Researcher: The target is an ATP-binding protein from Moraxellaceae.

Target sequence: MELIIFVGCQASGKSTFFKQYFSDTHIRLNLDMLKTRHREKIFFQACLEAKQKFVVDNTNPSKLDRKIYIQQAKNADFKVIAYYFESFLDDALLRNEQRKGKAKIPRVGVISTFKKLEQPELDEGFDEIYRVSIDQENDFNVRLIGQRE

Starting binder: NEEESEEEREEKIELLLEGIEELQAFMEAAEKGESTDGYVEFIYDLAPDAAEFSANPEELEEKVEEFDESEEVDFESMLKMFMILIKAIYKAI

Folding the sequences together gives this model.
């Protein structure tokens, strides 16, 4: 069984990617949908107990934020896979520097999340790490960038 | 030291402005009758940073725990959390 952890800012394409790649096979855990971390913990544990394939679709910016998910999943003998949505992250600072004046969209705390964002690494306990980018035609490009064994 | 203090102050101001902008978007969505569910993760992302700057992080953490244990998360409860967190950051400046 597998747990997939998305890593990336809001507006990085995570929910669209889930719908395209995982919606037929994986349950989605998303904090905005679940409303509270208490509920998230309940469903997270239920997926582990049921041996259900699932995706944690949150920003998950730091290694500390990810540690709780990885530890529990590895203890339940789940394969743990990261999908890193980096392409939107690289553009965030340039867009913020180019934004002056009053017309701005304060969608999500991109700057704060970006400052916290740590690229996923195998030493966190991930079995595989994929990098996701969006090309000029709005198609996803997925590349394996790390693998155990 | 003064450069480190100014850098820390700038970080708090940036976080405050981000919180205010997100609160505005949240309130605009509610006014338009749109879903406000997309702002829950931001509340949880803001809380640890607000607690780090707070003079009384234990009290702030208790408020987050009350929100986390609530049976209903609605506009009023989310607005209260936004205001609690933003106020904590503002007071730290």
């Amino acid at each position: 069984m597998e747990l997939i952890i998305f890593v990336g800012c809001q507006a990085s394409g995570k929910s669209t990617f889930f719908k395209q790649y995982f919606s037929d096979t994986h349950i989605r855990l998303n904090l905005d949908m679940l409303k509270t971390r208490h509920r998230e913990k309940i469903f997270f544990q239920a997926c582990l107990e049921a041996k259900q394939k699932f995706v944690v679709d949150n920003t998950n910016p730091s290694k500390l934020d990810r540690k709780i998910y990885i530890q529990q999943a590895k203890n339940a003998d789940f394969k743990v896979i990261a999908y890193y949505f980096e392409s939107f992250l690289d553009d965030a600072l340039l867009r913020n520097e180019q934004r002056k004046g009053k017309a701005k969209i304060p969608r999500v705390g991109v700057i704060s999340t970006f400052k916290k964002l740590e690229q996923p690494e195998l030493d966190e306990g991930f079995d595989e790490i994929y990098r996701v980018s969006i090309d000029q035609e709005n198609d996803f490009n997925v590349r394996l960038i790390g693998q155990r064994e | 030291n003064e450069e480190e203090s100014e850098e820390e102050r700038e970080e708090k101001i940036e976080l405050l402005l981000e919180g205010i902008e997100e609160l505005q978007a949240f309130m605009e969505a509610a006014e338009k009758g749109e879903s406000t569910d997309g702002y829950v993760e931001f509340i949880y992302d803001l809380a640890p940073d607000a607690a780090e700057f707070s003079a009384n992080p234990e009290e702030l953490e208790e408020k987050v725990e009350e929100f986390d244990e609530s049976e209903e998360v609605d506009f009023e409860s989310m607005l209260k959390m936004f205001m609690i967190l933003i106020k904590a950051i503002y007071k730290a400046i």

Modeller: Every structure and outcome here is a computed prediction, with no experimental check.

Researcher: What happens with E to L at position 22, Y to F at position 39 and E to N at position 69 of the binder?

Modeller: Predicted affinity rises, making this variant the incumbent. L22 meets target V108, where E22 had no steady partner. Position 39 loses a faint contact with target D32, and N69 grazes target H38. The pose shifts, bringing binder A25 and F26 against target P106. Added hydrophobic contact may help, but no mutation can be credited individually.

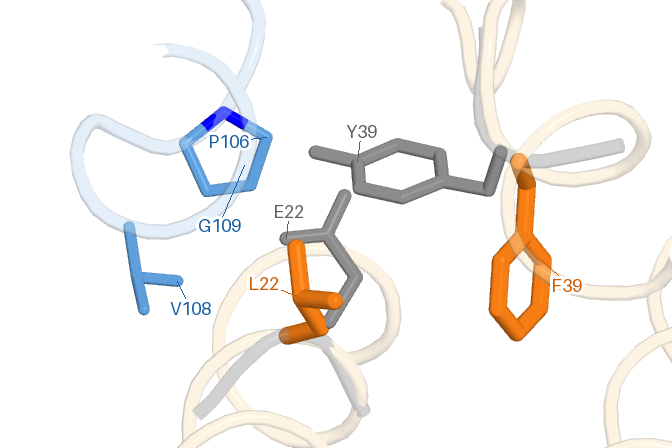
Mutations at positions 22 and 39 near target P106, V108 and G109, with old side chains gray, new ones orange and target residues blue. The close-ups each come from a single predicted structure, whose polar contacts are dashed; the text counts only contacts that most of the models share.

Researcher: And F to T at position 42?

Modeller: A large predicted loss. F42, in helix 2, lies against target G109; with threonine, the binder cannot be placed reliably. Glycine leaves room that a ring probably fills better than a small polar group.

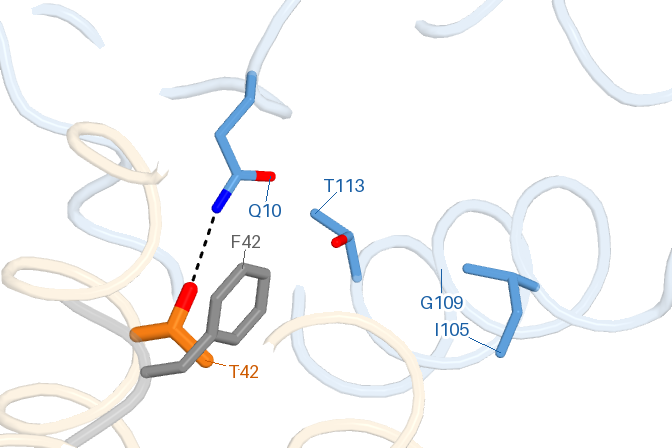
F to T at position 42, with target Q10, I105, G109 and T113.

Researcher: What about D to N at position 37 with E to N at position 41?

Modeller: Predicted affinity falls sharply. Position 37 makes only glancing contacts either way. E41 hydrogen-bonds to the side chain and backbone of target T59, whereas the shorter N41 bonds to target D32 instead. Losing T59 plausibly outweighs relieving the like-charge pairing with D32, though the mutations are not separated.

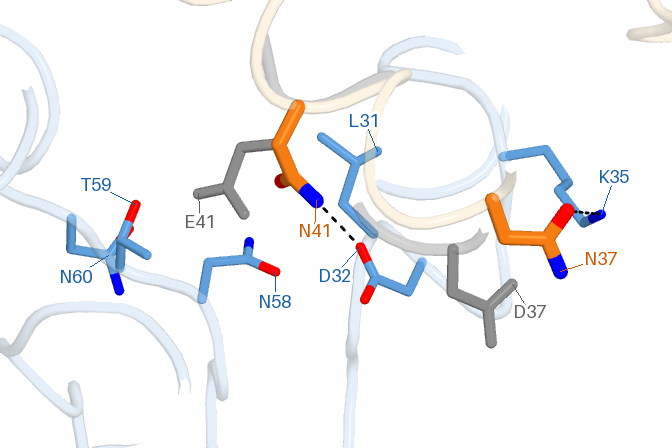
Asparagines at positions 37 and 41, with target L31, D32, K35 and T59.

Researcher: How does A to G at position 30 fare?

Modeller: It brings a predicted gain and joins the incumbent. Neither residue at this helix 1 position has a steady target contact. Elsewhere, binder D37 gains a salt bridge to target K35, and binder F39 replaces F26 against target P106, so the benefit is presumably indirect.

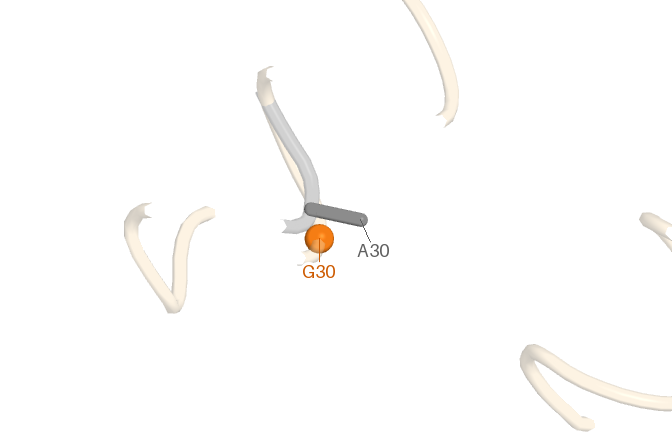
A to G at position 30, with no target residue close enough to draw.

Researcher: What does D to E at position 68 do?

Modeller: Predicted affinity falls steeply. D68, in helix 3, nestles against target R37 and H38 and hydrogen-bonds to their backbone. E68 gains a salt bridge to R37 but holds H38 only backbone to backbone. The extra methylene seems to spoil a close fit.

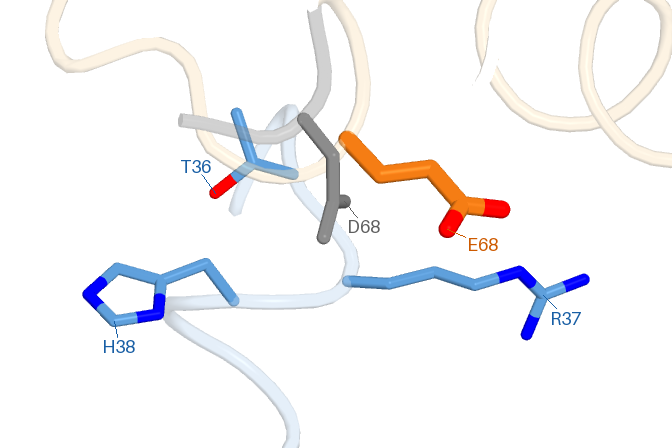
D to E at position 68, with target T36, R37 and H38.

Researcher: And E to S at position 3 with P to E at position 48?

Modeller: Predicted affinity rises, and both mutations are carried forward. Position 3 has no steady target contact before or after. Unlike the proline, E48 approaches target D65, a like charge that should be unfavorable. Binder E41 gains contact with target N58, but the contacts do not clearly explain the result.

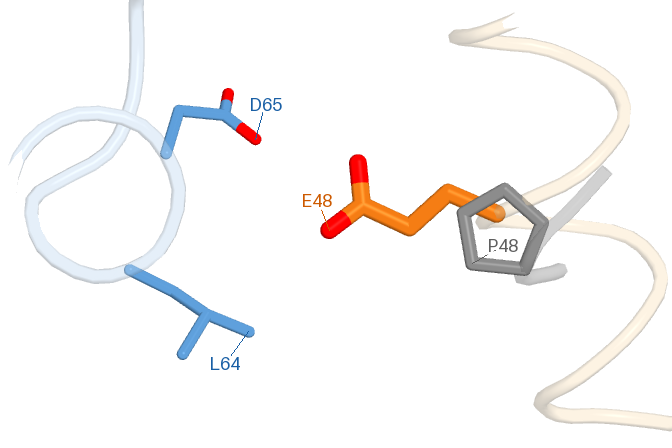
P to E at position 48, with target L64 and D65.

Researcher: What about F to T at position 42, F to Y at position 67 and A to E at position 88?

Modeller: Predicted affinity is essentially unchanged, so the incumbent stays. F42 now rests against target Q10, I105 and G109, while T42 only brushes I105. Position 67 remains marginal, and position 88 has no steady partner. Binder F39 picks up target I105, which might compensate for the missing ring.

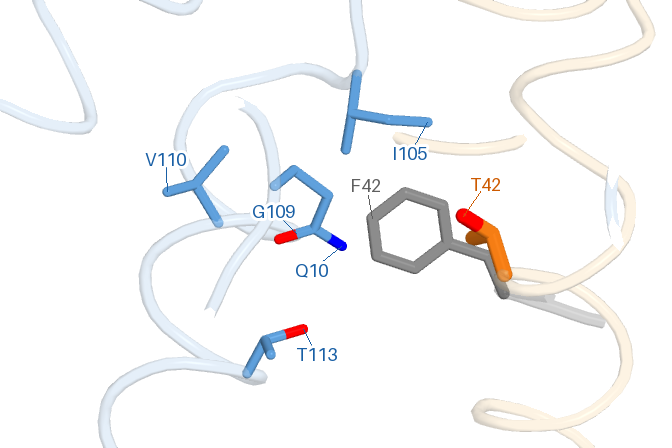
F to T at position 42, with target Q10, I105, G109, V110 and T113.

Researcher: How does D to E at position 68 fare in this incumbent?

Modeller: The predicted loss is large. E68 keeps the hydrogen bonds to the backbone of target R37 and H38, but leans on target T36 instead of those residues. The bonds alone apparently do not suffice.

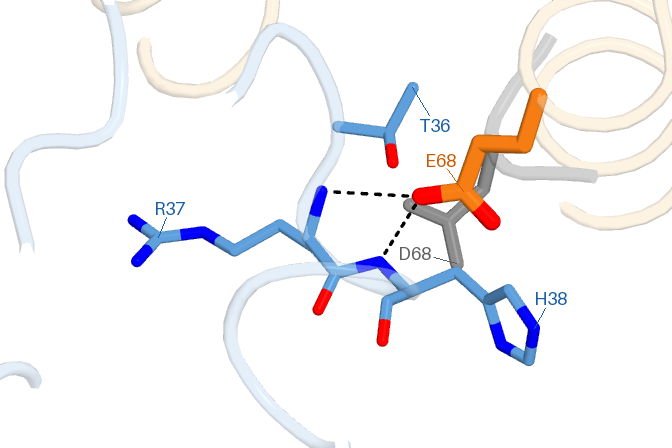
D to E at position 68, beside target T36, R37 and H38.

Researcher: And E to I at position 8, A to E at position 25 and F to T at position 42?

Modeller: Predicted affinity falls. Position 8 stays off the interface. E25 retains contact with target P106 and adds a hydrogen bond to the backbone of target R107. T42 trades the ring's contacts for target P106, a likely cost, though not isolated here.

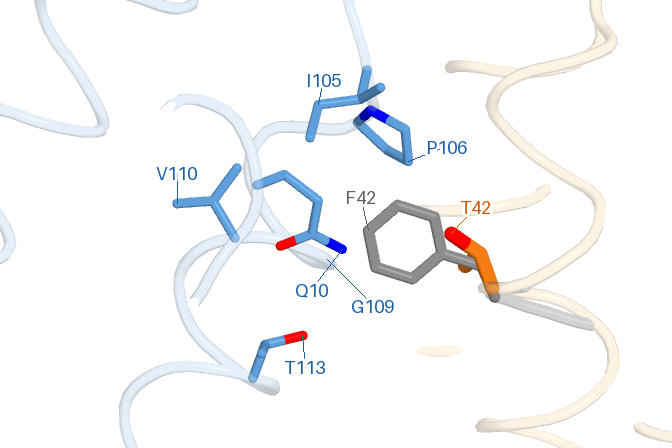
F to T at position 42, with target Q10, I105, P106 and G109.

Researcher: What comes of S to D at position 35?

Modeller: Predicted affinity holds about level, and the incumbent stands. Both residues at this loop position bond backbone to backbone with target A103, an interaction that does not involve the side chain.

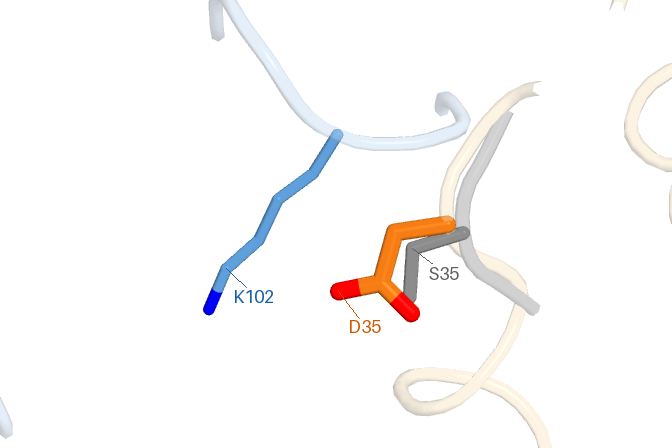
S to D at position 35, with target K102.

Researcher: What about A to E at position 25 with D to E at position 68?

Modeller: A large predicted loss follows. Position 25 touches target P106 either way. E68 stays against target R37 and makes a backbone hydrogen bond with target T36, but gives up aspartate's bonds to target R37 and H38. The loss is consistent with E68's effect alone.

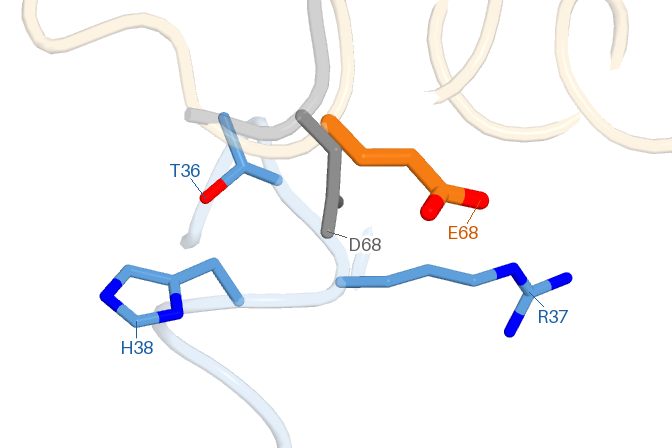
D to E at position 68, near target T36, R37 and H38.

Researcher: And F to T at position 42 with L to F at position 85?

Modeller: This variant shows a predicted loss. Position 85, in helix 4, makes no steady target contact with either residue. T42 loses target Q10 and G109 and merely skims I105, again suggesting that the ring is useful.

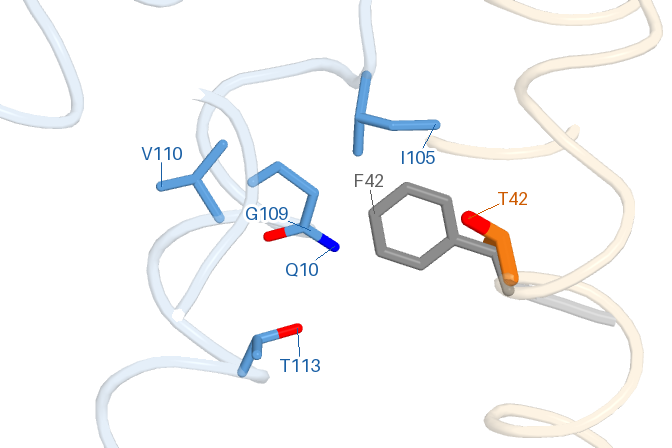
F to T at position 42, near target Q10, I105 and G109.

Researcher: How about A to E at position 25, S to D at position 35 and D to E at position 68?

Modeller: Predicted affinity falls a long way. E25 adds hydrogen bonds to the backbone of target R107 and V108, and D35 moves its backbone bond from target A103 to K104. E68 touches target T36 and forms a salt bridge with target R37, but loses aspartate's hold on the backbone. Every E68 variant loses the snug fit against target H38, a possible common cause.

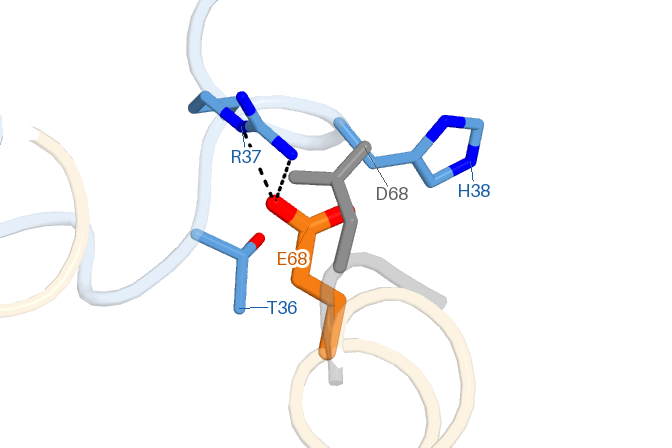
D to E at position 68, alongside target T36, R37 and H38.

Researcher: What does E to D at position 41 do?

Modeller: It causes a large predicted loss. D41 keeps contact with target L31 and hydrogen bonds with target D32 and T59, but no longer lies against target N58 and T59 or bonds to T59's backbone. With charge unchanged, reach is probably what matters.

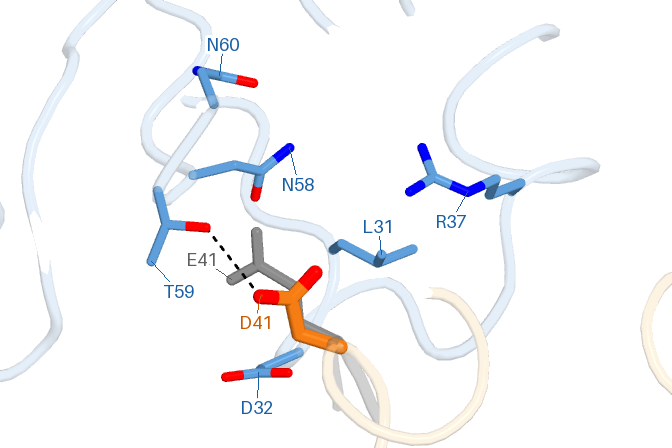
E to D at position 41, with target L31, D32, N58 and T59.

Researcher: And E to L at position 34 with D to H at position 37?

Modeller: Predicted affinity falls heavily. E34 touches target A103 and D37 forms a salt bridge with target K35; neither replacement finds a steady partner. Losing the charge pair may matter, but either mutation could be responsible.

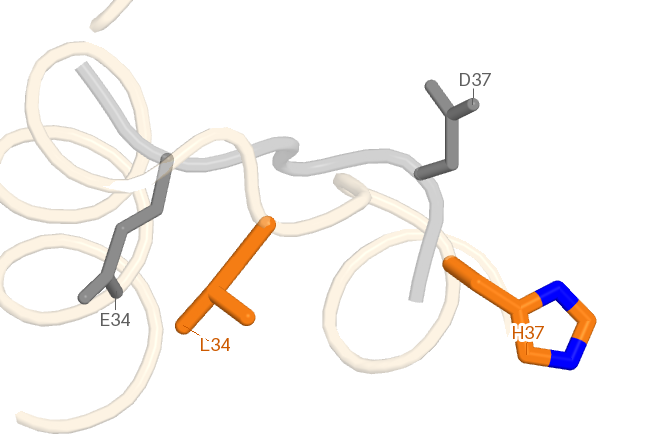
Mutations at positions 34 and 37, with no target residue close enough to draw.

Researcher: Which design is best overall, and what does this target want?

Modeller: The incumbent carrying S3, L22, G30, F39, E48 and N69, which has a large predicted gain over the start and a confidently modelled interface.

Final binder: NESESEEEREEKIELLLEGIELLQAFMEAGEKGESTDGFVEFIYDLAEDAAEFSANPEELEEKVEEFDNSEEVDFESMLKMFMILIKAIYKAI

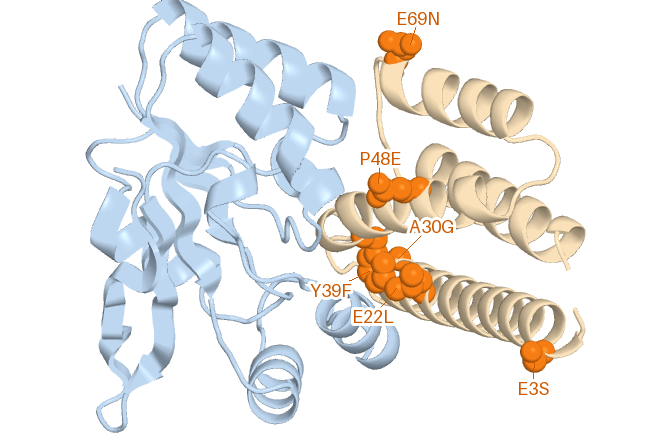
The final complex, with the target pale blue, the binder pale orange and side chains that differ from the start as orange spheres.

Modeller: The predictions favor acidic side chains of particular lengths: glutamate at binder position 41 to reach target N58 and T59, and aspartate at 68 to fit target R37 and H38. They also favor phenylalanine at 42 against target Q10, I105 and G109.

With less direct support, they favor nonpolar binder L22, A25 and F39 around target P106, and an acid at 37 facing target K35. Binder V40 and Y44 cover target L31, and binder D49 pairs with target K116, although no variant changes these positions.

The predictions argue against swapping aspartate and glutamate at 41 or 68, even for a new salt bridge, against replacing E34 and D37 together with leucine and histidine, and against threonine at 42, which is tolerated in only one combination.